Designing a nanobody against TusB

An arginine sits in a loop of TusB, a sulfurtransferase complex subunit from a Candidatus Bathyarchaeota archaeon, just ahead of a hydrophobic run of isoleucine, proline and phenylalanine. That loop, a neighboring strand and part of a helix form the site for the nanobody explored here.

The target sequence: MKYLLIVSRILNGDFSKLILKLINECELKIYLVGDGVYNIKMVRIPFFTACRNDLEMRGVKADGLSSEEFYDRLVWDLMEWCDKVVFI

The starting nanobody: QVQLVESGGGLVQPGGSLRLSCAASGFTFSRSDFNWYRQVPGQGLEWVTSIKADGSTEYADSVKGRFTVSRDNPKSTVSLQMNSLKPEDTGVYYCMAITPRDPTVGHWGQGTQVTVSS

Modelled complex:
Amino acid sequence: MKYLLIVSRILNGDFSKLILKLINECELKIYLVGDGVYNIKMVRIPFFTACRNDLEMRGVKADGLSSEEFYDRLVWDLMEWCDKVVFI
Amino acid sequence: QVQLVESGGGLVQPGGSLRLSCAASGFTFSRSDFNWYRQVPGQGLEWVTSIKADGSTEYADSVKGRFTVSRDNPKSTVSLQMNSLKPEDTGVYYCMAITPRDPTVGHWGQGTQVTVSS
């Protein structure tokens, strides 16, 4: 099962619990948008994908993709890679 | 197909030591990065340590000086030496790999239980 997790808000500790719940049952890709980029500090997850514009606007230090590349990859994963998507 | 199998967990007294192993198969081990995570009872997933393909390491502040991560590329094994164990180190320890084929996917083992108790 391939899960695509898209996070747009701060989960306040629930982020690491959500990841723990998913890691035993699926392959997981994580996209962080908007305020969702603040979750990077909750648990160190090196395989997330973040929008550079959202990171810079919020002063969050991490590697991010340009908006064009970020949304191109997100659309590909939605259309071709994932079996299920979770928006939070 | 990617497989990670953790082993070496068990029950140990405070101040004791354990050595965890993560046996990997189904991908190019020498080009992959590895991480150890733990799940503490009643809490979520916590990052413990990383070892990159180039051998560089990083540790969470809570384990620095007590834990040592290493890799053996010929044996496709990552090890975690845990010394001076404390009750707060109790948890399920997971090995995670990031492969060069798709660095946006984390590959996880099933975990091994570590219990530090009198």
């Amino acid at each position: 099962m391939k899960y695509l997790l898209i996070v747009s808000r701060i989960l306040n500790g629930d982020f690491s619990k959500l990841i723990l719940k998913l890691i035993n049952e699926c392959e997981l890709k994580i996209y962080l948008v908007g305020d969702g980029v603040y979750n990077i500090k909750m648990v160190r997850i090196p395989f997330f994908t973040a929008c550079r514009n959202d990171l810079e606007m919020r002063g969050v230090k991490a590697d991010g993709l340009s908006s064009e590349e970020f949304y191109d990859r997100l659309v590909w994963d939605l259309m071709e890679w994932c079996d299920k998507v979770v928006f939070i | 197909q990617v497989q990670l199998v953790e082993s070496g967990g068990g029950l140990v007294q405070p101040g004791g030591s354990l050595r965890l192993s993560c046996a990997a198969s189904g991908f190019t081990f020498s080009r992959s990065d590895f991480n150890w995570y733990r799940q503490v009872p009643g809490q979520g997933l916590e990052w413990v340590t990383s070892i990159k393909a180039d051998g560089s390491t990083e540790y969470a502040d809570s384990v620095k000086g007590r834990f040592t991560v290493s890799r053996d590329n010929p044996k496709s094994t990552v090890s975690l030496q845990m010394n001076s164990l404390k009750p707060e180190d109790t948890g399920v320890y997971y090995c995670m790999a990031i492969t060069p084929r798709d660095p946006t996917v984390g590959h996880w083992g099933q975990g091994t239980q570590v219990t530090v108790s009198s």

Every structure here is computed, and so is every gain, loss or tie; none is measured. Residues are numbered sequentially along each chain, with no antibody numbering scheme.

At the start, the binder's Y37, W47 and E58 gather around target R44. Its M96, I98 and W108 cover the hydrophobic patch at target P46 and F47, while D102 and V105 in its CDR3 loop meet target K29. Each mutant is made from, and compared with, the best design so far, which we call the template.

1. What does T104→S do in CDR3? The change is predicted to be neutral. The binder's threonine only grazes target L28, K29, F47 and T49, and serine does the same. Serine keeps the hydroxyl and gives up a methyl group, which apparently contributes little here. The template keeps T104.

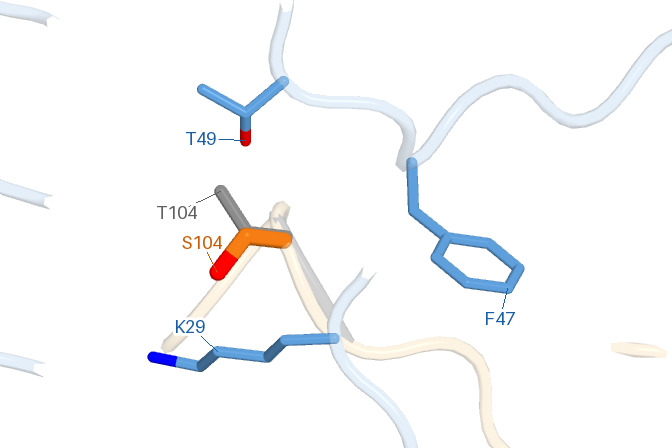
T104→S near target K29, F47 and T49, with the old side chain in gray, the new one in orange and target residues in blue. Here and below, any dashes link polar atoms that lie close in one sampled model; a bond that most other predictions lack is treated as absent in the text.

2. How does the pair G106→K/H107→L fare? This mutant is much less likely to bind, by the model. In the template, binder G106 lies lightly against target L28 and F47, and H107 brushes target E27. The mutant has no reliable placement on the target. A long, charged lysine may be hard to fit where there was no side chain at all, but the two changes cannot be judged separately. Neither is kept.

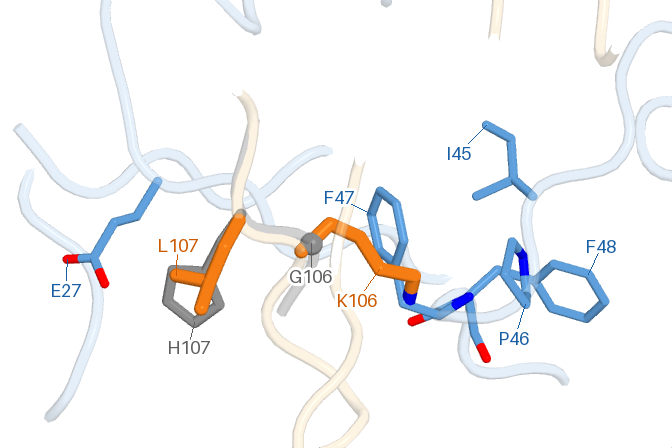
G106→K/H107→L overlaid on the template's pose, with target E27, I45, P46, F47 and F48.

3. What happens with V105→N? It is predicted to be strongly deleterious. The binder's valine rests against target K29, and with asparagine the model finds no convincing arrangement of the complex. Valine is branched and nonpolar, suited both to an extended backbone and to the hydrocarbon stem of a lysine. This template may depend on that support, so V105 stays for the next mutant.

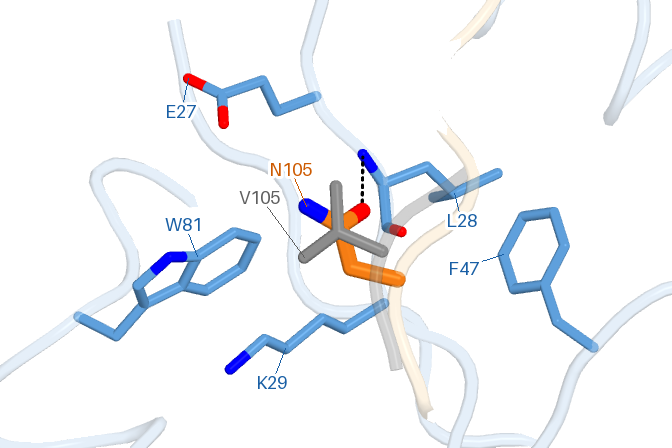
V105→N with target E27, L28, K29, F47 and W81.

4. What about T104→V? The mutant is far inferior by the score. Valine has nearly the shape of threonine, with a methyl in place of the hydroxyl, yet the binder no longer settles into a dependable pose. Since serine is tolerated, the hydroxyl seems to be the useful part, perhaps for the shape or solvation of the loop. The faint contacts with the target do not explain so large a loss.

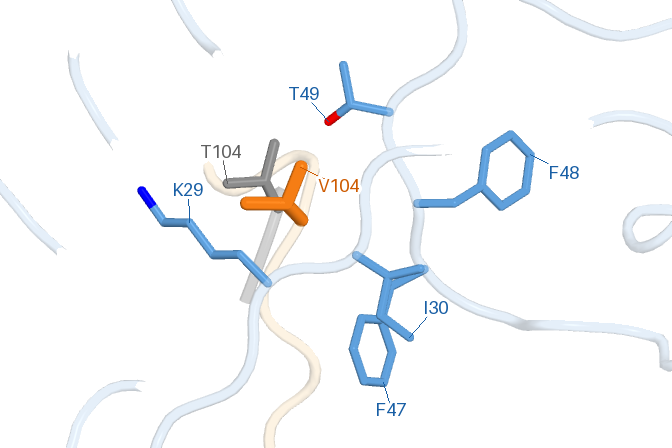
T104→V with target K29, I30, F47, F48 and T49.

5. Moving to CDR2, what is the effect of S50→E? The mutant is predicted to bind more tightly. The binder's short serine hardly reaches target R44, whereas glutamate extends far enough to form a salt bridge. Arginine spreads its positive charge over a broad group that can engage more than one partner, and it now pairs with both E50 and E58 of the binder. This mutant becomes the template.

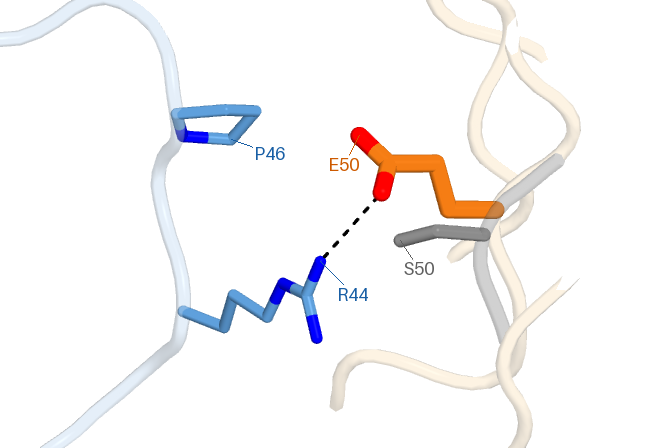
S50→E with target R44 and P46.

6. What comes of two glutamines, E50→Q/V105→Q? Together they are predicted to weaken binding a great deal. At binder position 50, the salt bridge to target R44 becomes a hydrogen bond from an uncharged amide. At 105, valine lies against target E27 and K29 in this template; glutamine stays against K29 and hydrogen-bonds to E27. Elsewhere, binder Y37 loses contact with target I45, binder L45 leaves target I23, and a backbone hydrogen bond between binder G106 and target L28 disappears. The missing charge, a disturbed CDR3 or both could be responsible, and both changes are dropped.

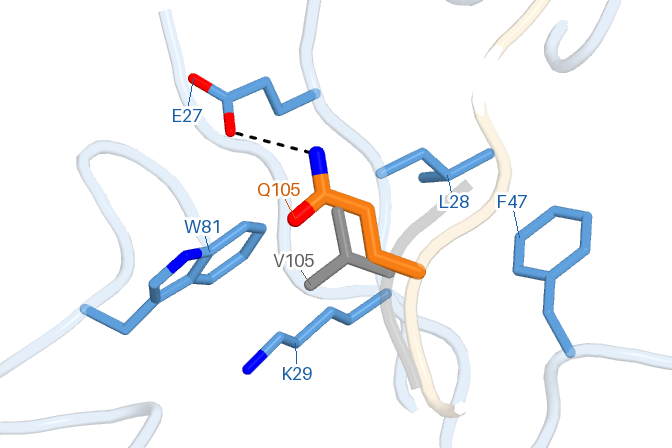
The V105→Q change with target E27, L28, K29, F47 and W81.

7. And two serines, T104→S/G106→S? This mutant is much more likely to bind, by the model. Binder S104 remains at the fringe of the interface. S106 keeps glycine's backbone hydrogen bond with target L28, adds another from its side chain to the L28 backbone, and nestles against target F47. Binder H107 also gains a hydrogen bond to target E27, while Y37 loses its contact with target I45. The new contacts and the earlier neutral result for T104→S point toward S106, though that is an inference, since G106→S is not tested alone. Both serines enter the template.

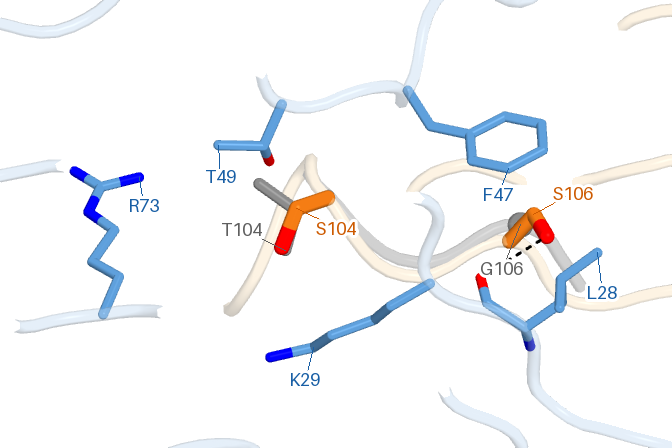
T104→S/G106→S with target L28, K29, F47, T49 and R73.

8. How does V105→H compare? It is predicted to be highly deleterious. The binder's valine now touches target E27, K29 and W81; histidine keeps the last two contacts and hydrogen-bonds to E27. New backbone hydrogen bonds join binder P103 to target F48 and binder S104 to target I30. However, the S106 side chain loses its bond to target L28, and H107 lets go of target E27. The bulky ring seems to shift the loop, trading existing contacts for less useful ones. The template is unchanged.

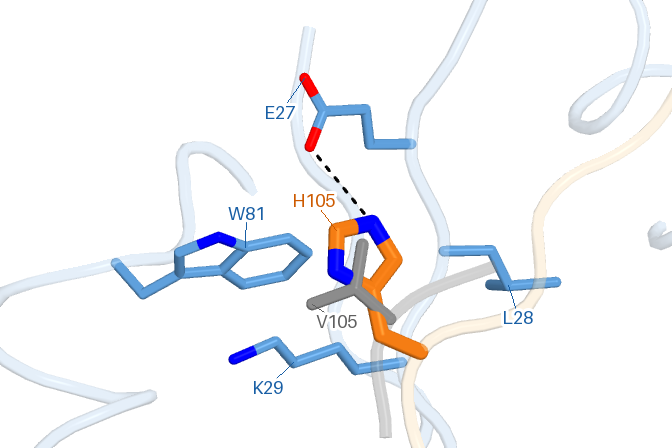
V105→H with target E27, L28, K29 and W81.

9. What does V105→N do in the present template? This time the mutant is superior by the score. Asparagine hydrogen-bonds to target E27 and stays against K29, although it no longer reaches W81. Binder W108 gains a backbone hydrogen bond with target C26, while H107 loses its hydrogen bond to E27 and binder L45 its contact with target I19. The same change fares very badly in mutant 3, before E50, S104 and S106 are present. Plausibly those residues hold the binder well enough for a compact amide to find its partner. N105 is carried forward.

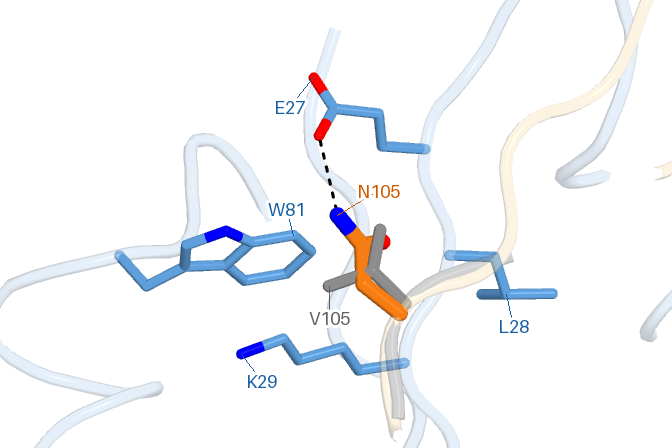
V105→N with target E27, L28, K29 and W81.

10. What is the effect of S106→T? The mutant is predicted to bind far more weakly. Threonine makes the same contacts as the binder's serine: both hydrogen bonds to target L28 and the packing against F47. The contacts therefore do not account for the drop. The extra methyl may crowd the space or strain the backbone, and the template retains serine.

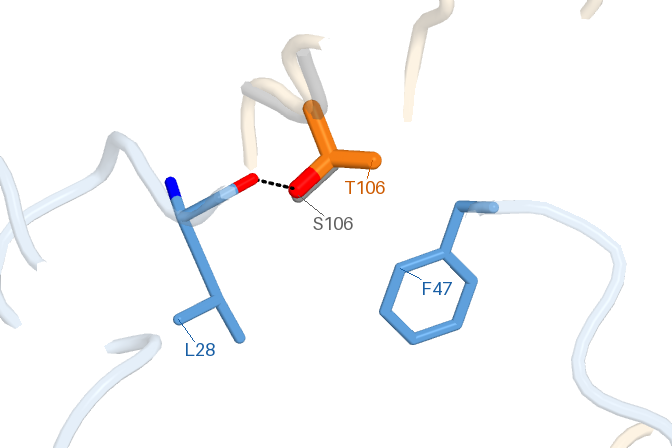
S106→T with target L28 and F47.

11. And S106→A? Again the predicted loss is large, and now the complex has no trustworthy pose. Alanine lacks the hydroxyl with which the binder's serine reaches the backbone of target L28. Earlier templates manage with glycine, so that bond cannot be the whole story. Perhaps a side chain in this spot pays for its space only when it also makes a hydrogen bond.

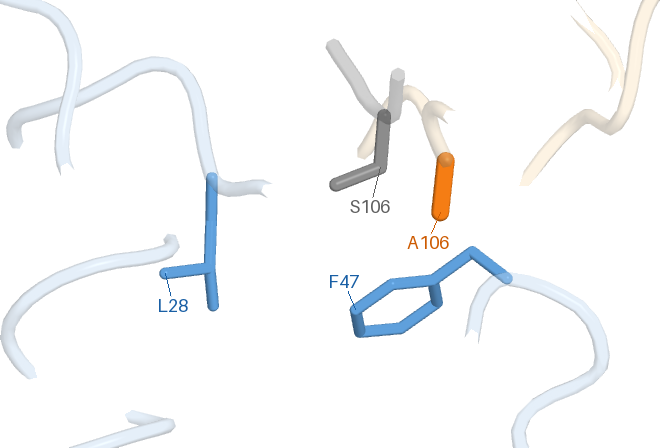
S106→A with target L28 and F47.

12. How does S104→T/S106→R turn out? It is far less likely to bind, by the model, which cannot place it with confidence. Position 104 of the binder returns to its original threonine, at a spot that only skims the target. Position 106 exchanges a serine fitted against target L28 and F47 for a long, charged arginine. That is the likelier cause, given the other results at 106, but the pair does not isolate it. Both serines stay.

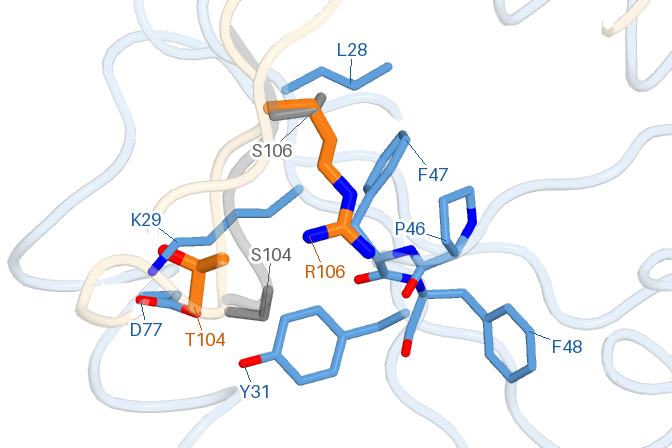
S104→T/S106→R overlaid on the template's pose, with target L28, K29, Y31, P46, F47, F48 and D77.

13. What about S106→M? This change is predicted to be severely deleterious, and it leaves the binding pose uncertain. Methionine is flexible and hydrophobic, which might seem to suit target L28 and F47. But it is much longer than serine and cannot donate a side-chain hydrogen bond to the L28 backbone. A hydrophobic neighborhood does not necessarily offer room for a large hydrophobic residue.

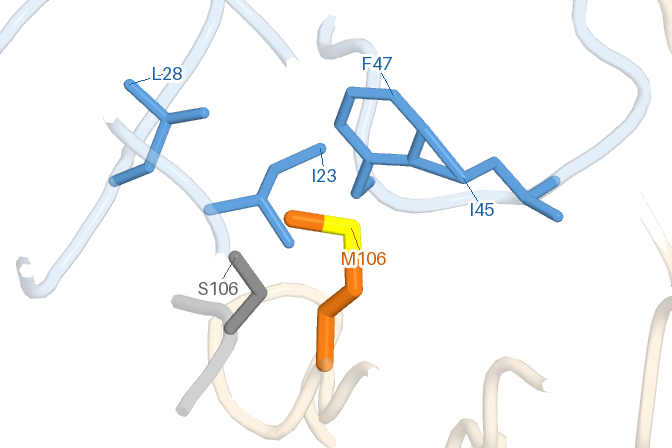
S106→M with target I23, L28, I45 and F47.

14. Back in CDR2, what follows from E58→Y? The prediction is essentially unchanged. The binder's glutamate forms a salt bridge with target R44, while tyrosine makes only glancing contact with it. With binder E50 also available to pair with the arginine, this second acid may be dispensable. Tyrosine brings no clear advantage either, so E58 remains.

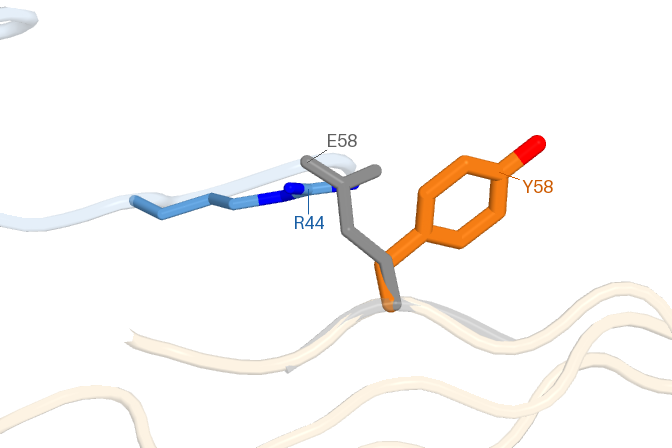
E58→Y with target R44.

15. What does N35→R do in CDR1? The mutant is greatly inferior by the score. The binder's asparagine just brushes target P46, and with arginine no credible pose emerges. The new side chain is much larger and would bring a positive charge close to target R44, so crowding and repulsion are both plausible. The template keeps N35.

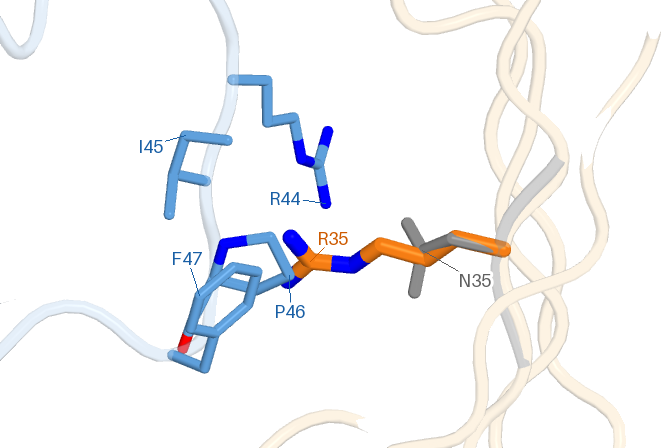
N35→R overlaid on the template's pose, with target R44, I45, P46 and F47.

16. What happens with D102→E? Predicted binding is much weaker. The binder's aspartate forms a salt bridge with target K29, and although glutamate has the same charge, the mutant cannot be positioned reliably. One extra methylene may misplace the acid or alter the turn of CDR3. Charge alone appears insufficient here, and the change is not kept.

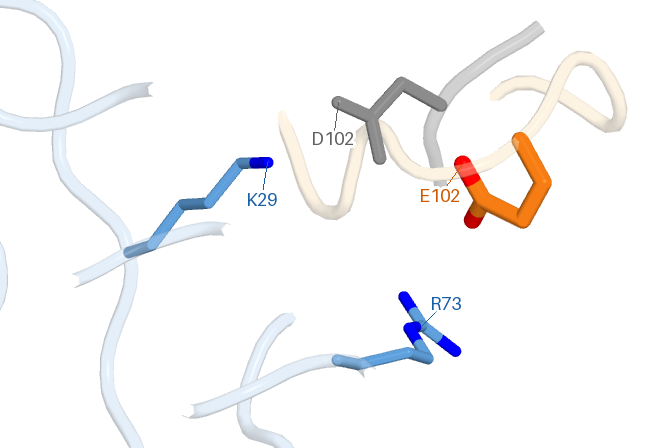
D102→E with target K29 and R73.

The best design overall is mutant 9, which carries S50→E/T104→S/V105→N/G106→S. It is much more likely to bind than the starting nanobody, by the model, and its interface is predicted with confidence.

Its sequence: QVQLVESGGGLVQPGGSLRLSCAASGFTFSRSDFNWYRQVPGQGLEWVTEIKADGSTEYADSVKGRFTVSRDNPKSTVSLQMNSLKPEDTGVYYCMAITPRDPSNSHWGQGTQVTVSS

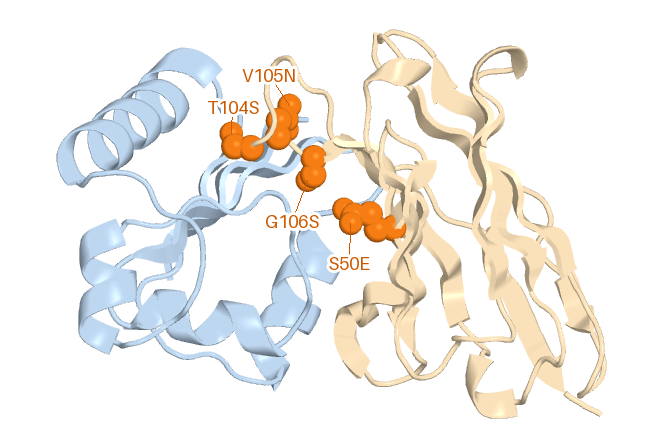
The whole final complex, with the target in pale blue, the binder in pale orange and the side chains that differ from the start as orange spheres.

So what does TusB want from a binder? At target R44, the predictions favor a glutamate at binder position 50, alongside Y37 and W47; the second acid at 58 appears replaceable. Binder M96, I98 and W108 cover the patch at target P46 and F47, and Q39, L45 and Y94 meet target L20 and I23. These residues are never varied, so their value is inferred from contacts alone.

Along the target stretch from E25 to K29, the predictions favor backbone hydrogen bonds, here from binder S106, W108 and G109, together with short polar side chains. That means aspartate at 102 for target K29, serine or threonine at 104, and serine at 106 for the backbone of target L28. Asparagine at 105 is favored for target E27, but only in the template that already has E50, S104 and S106. The predictions argue against arginine at 35, glutamate at 102, valine at 104 and histidine at 105, and against every tested replacement for serine at 106, even one that differs by a single methyl or hydroxyl.